Variants of an antibody Fv modelled against a bacterial DUF2132 domain-containing protein

The target was a DUF2132 domain-containing protein from bacteria. Its site comprised helices and adjoining loops that displayed a mixture of charged, polar and aromatic side chains.

Target sequence: MSTPQPNNPLHGITLESMLTELVAHYGWARLGELIEIRCFNHDPSIKSSLTFLRRTPWARSQVEALYLQLKRAPAAPSDGKAGFIKPRRG

Starting Fv sequences: VH: QITLKESGPTLVKPTQTLTLTCTVSGFSLTDYNMHWIRQPPGKALEWLGVIFSDGRKSYNAAFMSRLTITKDNSKNQVVLTMNNMDPVDTATYYCARGSRAIGELEYWGQGTLVTVSS VL: DIQMTQSPSSLSASVGDRVTITCKASQDIVEFLAWYQQKPGKAPKLLIYDADNLHTGVPDRFSGSGYGTDFTFTISSLQPEDIATYFCQQNVIMPTTFGQGTKLEIK

Modelled complex:
Amino acid sequence: MSTPQPNNPLHGITLESMLTELVAHYGWARLGELIEIRCFNHDPSIKSSLTFLRRTPWARSQVEALYLQLKRAPAAPSDGKAGFIKPRRG
Amino acid sequence: QITLKESGPTLVKPTQTLTLTCTVSGFSLTDYNMHWIRQPPGKALEWLGVIFSDGRKSYNAAFMSRLTITKDNSKNQVVLTMNNMDPVDTATYYCARGSRAIGELEYWGQGTLVTVSS
Amino acid sequence: DIQMTQSPSSLSASVGDRVTITCKASQDIVEFLAWYQQKPGKAPKLLIYDADNLHTGVPDRFSGSGYGTDFTFTISSLQPEDIATYFCQQNVIMPTTFGQGTKLEIK
């Protein structure tokens, strides 16, 4: 396969594949609770969400952070309760 | 005809809990998201939260520790509960119906002024 | 949270004037911006959604434009009944947030 992984933990991982895995794991309803953006809470689809996320780096960063948290060894309960930091900042 | 009307106390003492009821007609709460918004006198609108058609909720983090939104679909009622009221919470409180997504507020109630003072 | 900043905070114009109000978002909101009119003592009324779409029943002297972070609301020919405060709102992420408003007076 490829060279040693660079400093980017998302190297070789497309936004579509991240989103597909997040949707498969959480479902749209839970994903929309964790990341409270319009495209996850109004008529959600992979296509419409990719269109928005590709335009909006701030939103894409939240998706990437949630994906990396999903892929780590758990430091919190495995049922998805505590341990996830809600991406929104006040 | 679509209508929304807020009802509840207009005067609340500091530390008390505010309960406001939004009674709707002309549509089903199972089909639309319902929002609460307030406006302190002479100031900007502040979004408090939403209850989705499916019963999910989202609250503004600034208020979420003392805010609860519930609904009864069969009674056409949406209820705002806000604990530990303070004089800075003096505002006109509105309920509103979303039109397409979480943010387009197409129909509003007339609003109710809630004054918080001793 | 996405902060919405309007300018000017107030303005005075004559009947028939073209009026322009701007709204700036602290983050890219694409086209998901709405404009509201609020007359004294009344609830806000939705005028424009998705930056440039006129809501049903709104006179065509009202219009909006913009994409990303910079948005403009225009009244092409000011009428006496347009005395109000105007607010923008971002509809891209919760909490949905409003501008501080622009008070429009007729002179």

All structures and outcomes here came from computational prediction, and no affinity was measured. Residues were numbered sequentially along each chain, not by an antibody convention. Each design was made from, and compared with, the best design so far, termed the reference.

In the starting model, the light chain lay against target E36, I37 and R38, and against target F52, R55 and W58. The heavy chain reached target A29, E33, E36, R38, N41 and H42.

1. The first design carried heavy-chain S58R+E104D. S58, in CDR-H2, had hydrogen-bonded to target E36, and E104, in CDR-H3, had formed a salt bridge with target R38. The modelled interface deteriorated sharply. R58 paired with target E36 and reached A29, E33 and N41, but heavy-chain R56 lost the latter two. D104 held no stable contact, probably because aspartate was too short to reach target R38.

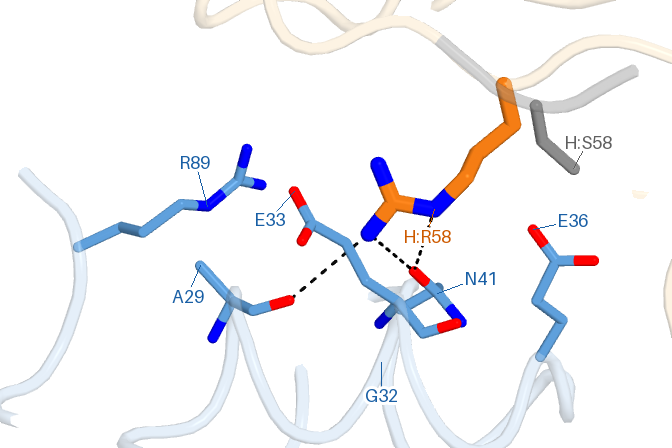
Heavy-chain S58R is shown near target A29, E33, E36 and N41, with the old side chain gray, the new one orange and target residues blue. Only one of the repeated predictions is pictured each time, with dashes for its possible hydrogen bonds; the text counts only contacts that most of the models share.

2. Heavy-chain F52W was combined with light-chain P95G. The CDR-H2 phenylalanine had rested against target N41, whereas the CDR-L3 proline had no lasting target contact. A large deterioration followed, and the Fv could not be placed reliably. Tryptophan may have been too bulky, or glycine may have loosened a loop that proline had restrained.

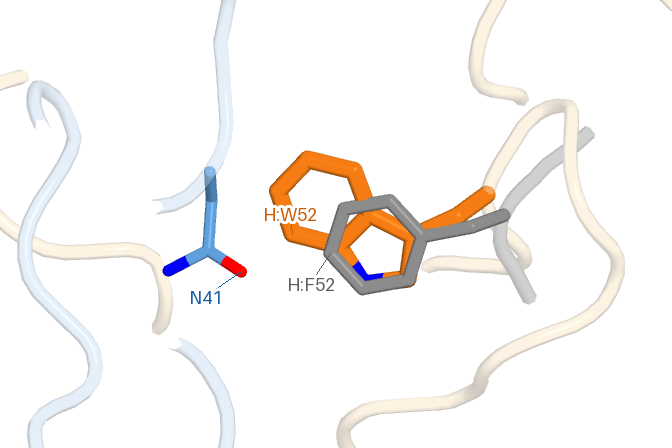
Heavy-chain F52W is shown beside target N41.

3. Light-chain F32L+M94S altered two loops. F32, in CDR-L1, had lain against target R38 and F52, while M94, in CDR-L3, had met target E36 through packing and a hydrogen bond between backbones. The modelled interface deteriorated greatly, leaving no dependable binding arrangement. Loss of the flat ring, the long nonpolar side chain or both could have removed necessary packing.

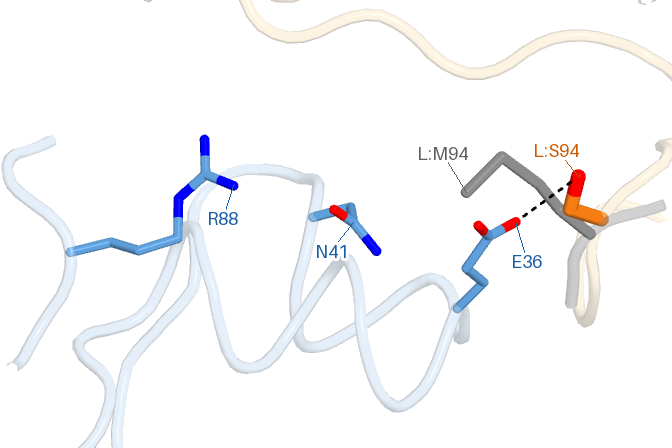
Light-chain M94S appears with target E36, N41 and R88.

4. Heavy-chain I102T accompanied light-chain F32Y. I102, in CDR-H3, had only grazed target R38, and F32 had contacted target R38 and F52. The modelled interface improved, and this design became the reference. T102 now packed against target R38 and Y32 kept both ring contacts, although light-chain N91 lost its backbone hydrogen bond to that arginine. Hydroxyl-bearing side chains plausibly suited the charged surroundings, but their contributions could not be separated.

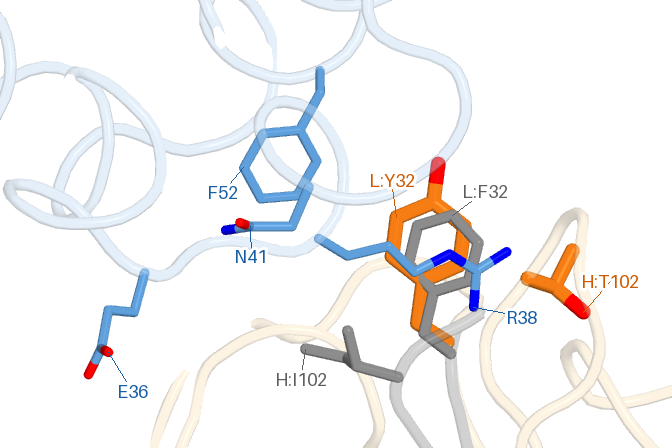
Light-chain F32Y and heavy-chain I102T are drawn with target E36, R38, N41 and F52.

5. Heavy-chain T102I was paired with light-chain M94Q. In the reference, T102 had leaned on target R38, and M94 on target E36 and N41. The result was a marked deterioration, with no trustworthy placement of the Fv. Glutamine approximates methionine in length, so its polarity may have been unsuitable, although the return to isoleucine could also have contributed.

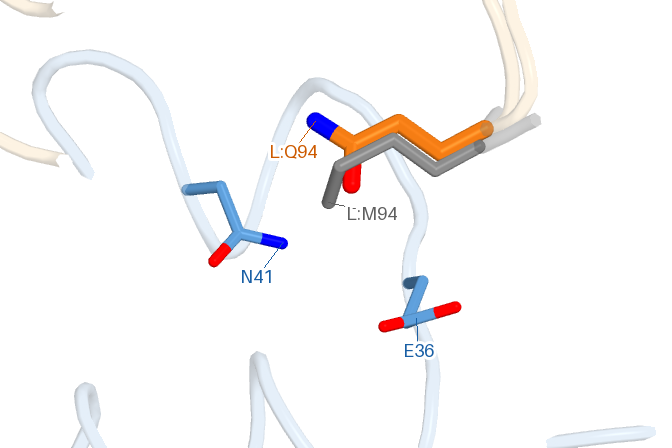
Light-chain M94Q is shown next to target E36 and N41.

6. Heavy-chain A101Y and light-chain T96Y put a tyrosine into each CDR3. A101 had brushed target H42, and T96 had lacked a consistent partner. The modelled interface improved, and both mutations were carried forward. Y101 packed against target D43, while Y96 lightly touched target H42. Target R38 gained a hydrogen bond from light-chain N91 and lost its salt bridge to heavy-chain E104. The larger rings probably filled space beside the target loop.

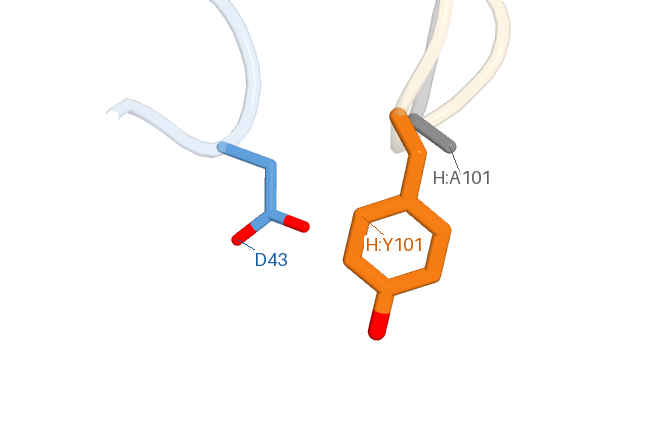
Heavy-chain A101Y is drawn with target D43.

7. Light-chain Y32D+V92M changed two residues that had touched target F52. Y32 had also lain against target R38, while V92, in CDR-L3, had contacted target W58 and bonded backbone to backbone with R38. The modelled interface deteriorated severely, and no reliable complex emerged. Although aspartate can pair with arginine, it may not have replaced the ring's packing, and methionine may have crowded the aromatic patch.

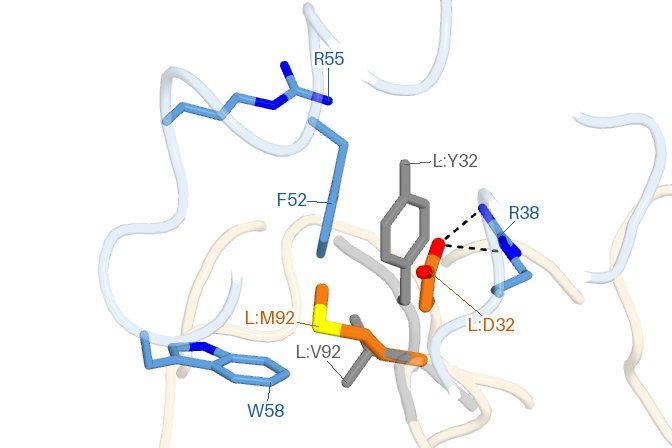
Light-chain Y32D+V92M appears among target R38, F52, R55 and W58.

8. Heavy-chain R56Y was made with light-chain V92Y. R56, in CDR-H2, had contacted target A29 and hydrogen-bonded to N41, and V92 had engaged target R38, F52 and W58. The modelled interface deteriorated substantially. The Fv sat differently, with Y56 against target R54 and Y92 meeting target W58 through packing and a backbone hydrogen bond. The backbone link to target R38 was gone, possibly because tyrosine could not fit where valine had.

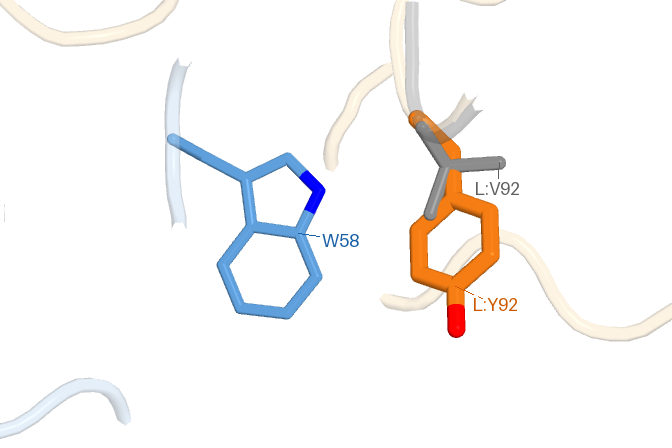
Light-chain V92Y is shown in an overlay with target W58.

9. Heavy-chain S58K and light-chain Y96E introduced two charges. S58 had hydrogen-bonded to target E36, and Y96 had skimmed target H42. A steep deterioration resulted, and the position of the Fv was uncertain. Lysine, like arginine earlier, may have been too long despite the acidic partner, while glutamate may have been costly to bury.

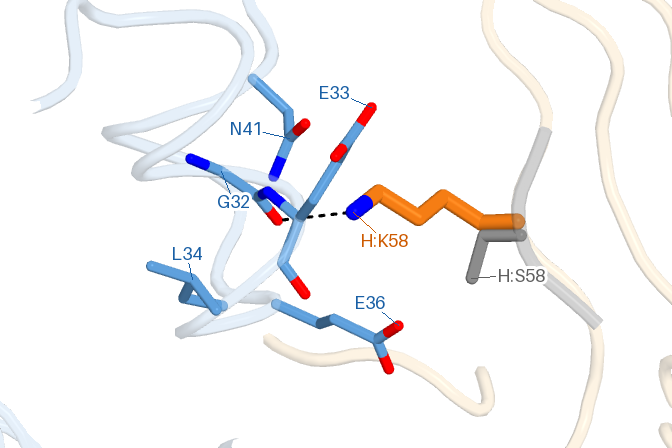
Heavy-chain S58K is drawn near target G32, E33, L34, E36 and N41.

10. Heavy-chain F52Y+G103Y added a hydroxyl to the ring facing target N41 and enlarged a CDR-H3 glycine that had only just reached target H42. The modelled interface deteriorated greatly. No credible arrangement remained to explain the result, although replacing glycine with a large ring could have strained or crowded the loop.

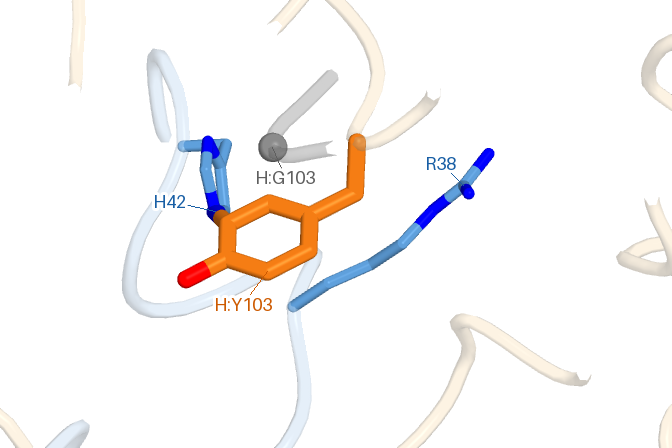
Heavy-chain G103Y appears with target R38 and H42.

11. Heavy-chain S58Y was joined by light-chain Y32L. The serine had bonded to target E36, and the tyrosine had spanned target R38 and F52. Deterioration was pronounced. Y58 kept the hydrogen bond and added packing, and new contacts arose elsewhere, but L32 touched only target R38. The lost aromatic contact with target F52 was a plausible cause, consistent with design 3, though neither design isolated it.

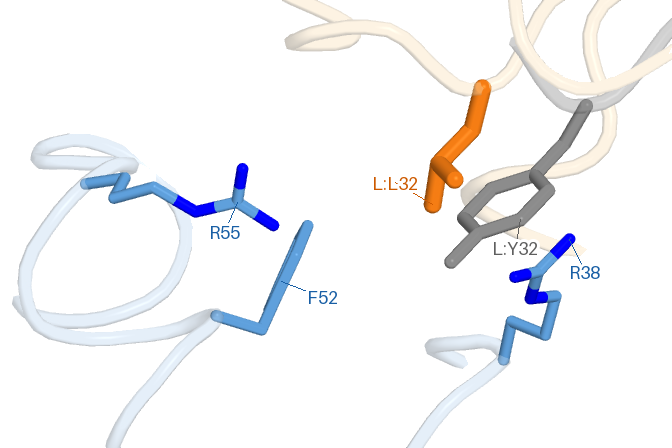
Light-chain Y32L is shown with target R38, F52 and R55.

12. Heavy-chain T102I was combined with light-chain M94A. T102 had held target R38 by packing and a backbone hydrogen bond, and M94 had contacted target E36 and N41. The modelled interface deteriorated markedly, even though heavy-chain E104 regained its salt bridge. The I102 backbone bonded to target H42 instead, and A94 retained target E36 but not N41. Reduced packing at either position may have been responsible.

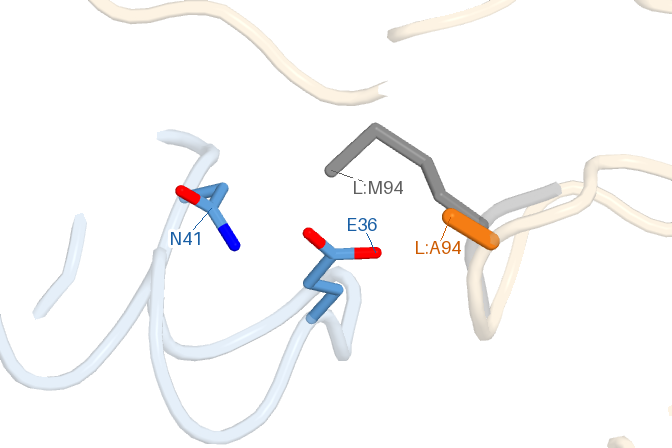
Light-chain M94A is drawn beside target E36 and N41.

13. Heavy-chain R56S+Y101L replaced the arginine that had met target A29 and N41 and the tyrosine that had covered target D43. The modelled interface deteriorated by a wide margin. S56 had no persistent partner, and L101 merely grazed target H42. Both seemed too short to maintain the earlier contacts, and the restored salt bridge from heavy-chain E104 to target R38 did not compensate.

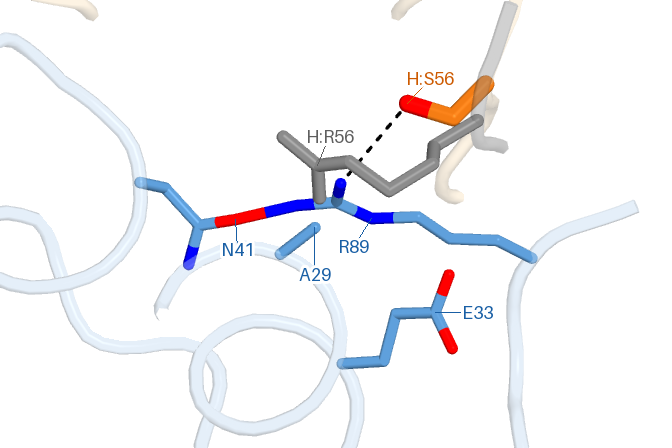
Heavy-chain R56S appears near target A29, E33 and N41.

14. Light-chain M94S+Y96T shrank two CDR-L3 residues, the first of which had contacted target E36 and N41 and the second, faintly, target H42. A large deterioration ensued. S94 kept its contacts with target E36 and added a hydrogen bond, but T96 lacked a stable contact and light-chain N91 released target R38. The extra polar bond apparently could not make up for the lost bulk.

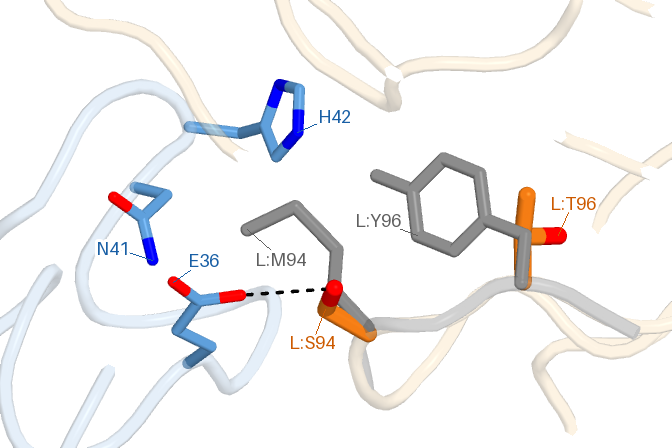
Light-chain M94S+Y96T is shown with target E36, N41 and H42.

15. Heavy-chain R100W accompanied light-chain I93P. R100, in CDR-H3, had made marginal contact with target H42, while I93, in CDR-L3, had nestled against target I37 and W58. The modelled interface deteriorated sharply, with no well-defined docking. Proline may have removed nonpolar packing and distorted the backbone bonds on either side, although an effect of tryptophan could not be excluded.

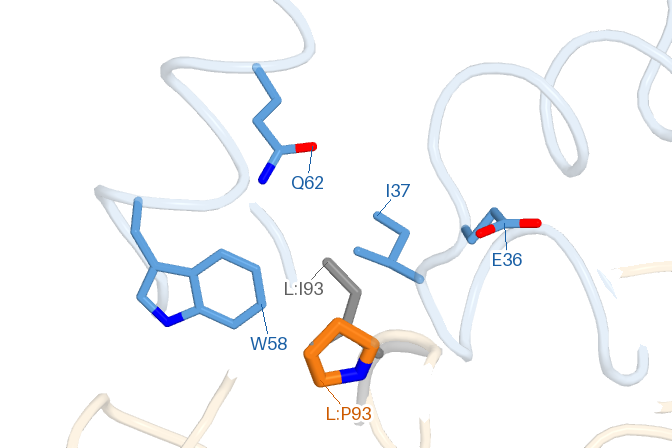
Light-chain I93P is shown in an overlay with target E36, I37, W58 and Q62.

16. Heavy-chain R100G was paired with light-chain D28K. R100 had brushed target H42, and the backbone of D28, in CDR-L1, had hydrogen-bonded to target W58. Severe deterioration followed, and the complex could not be modelled reliably. Lysine may have been repelled by target R55, a partner of D28 in the starting model, or glycine may have made CDR-H3 too flexible.

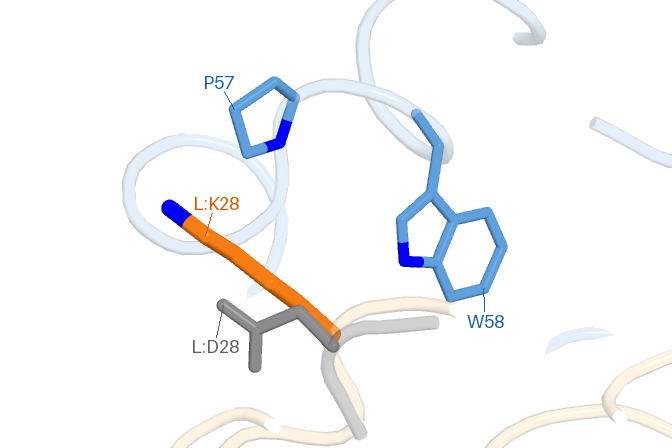
Light-chain D28K is drawn with target P57 and W58.

17. Light-chain V30T+M94L replaced a CDR-L1 valine that had touched target F52 and the methionine that had met target E36 and N41. The modelled interface improved, and the design became the reference. T30 packed against target F52 and R55, while L94 kept the packing and backbone bond at target E36. Heavy-chain N33 gained a hydrogen bond to target H42, and heavy-chain R56 one to the backbone of target A29. Threonine may have suited the polar edge of the aromatic patch. L94 no longer contacted target N41, suggesting that nonpolar bulk mattered more there than that particular contact.

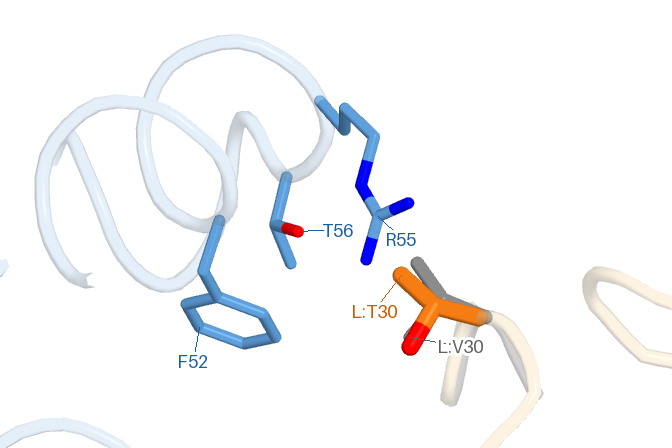
Light-chain V30T appears with target F52, R55 and T56.

Design 17 was the best overall, carrying heavy-chain A101Y+I102T and light-chain V30T+F32Y+M94L+T96Y. Its interface was predicted with confidence and was greatly improved over that of the starting Fv.

Final Fv sequences: VH: QITLKESGPTLVKPTQTLTLTCTVSGFSLTDYNMHWIRQPPGKALEWLGVIFSDGRKSYNAAFMSRLTITKDNSKNQVVLTMNNMDPVDTATYYCARGSRYTGELEYWGQGTLVTVSS VL: DIQMTQSPSSLSASVGDRVTITCKASQDITEYLAWYQQKPGKAPKLLIYDADNLHTGVPDRFSGSGYGTDFTFTISSLQPEDIATYFCQQNVILPYTFGQGTKLEIK

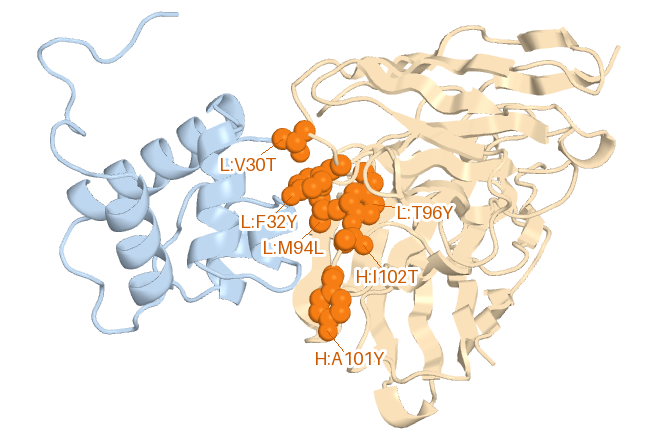
The whole final complex is shown with the target pale blue, the Fv pale orange and side chains that differ from the start as orange spheres.

Because mutations were made in pairs, preferences at single positions remained inferences. The predictions favored a CDR-L3 whose backbone bonded to that of target E36 and R38, with compact valine at light-chain 92, isoleucine at 93 and a sizeable nonpolar residue, leucine or methionine, at 94. They also favored an aromatic ring at light-chain 32 across target R38 and F52, threonine at light-chain 30 and tyrosine at light-chain 96. In the final model, acidic light-chain E31 and D50 paired with target R55 and R38, respectively.

On the heavy chain, the predictions favored F52 and the long R56 at target N41, small S58 at target E36, aromatic Y101 at target D43 and T102 at target R38. They disfavored designs with larger residues at heavy-chain 52, 58 or 103 or light-chain 92, a nonaromatic light-chain 32, a small or polar light-chain 94, proline added to or removed from CDR-L3, or charge reversal at light-chain 28. Additional hydrogen bonds or salt bridges did not by themselves ensure a better modelled interface.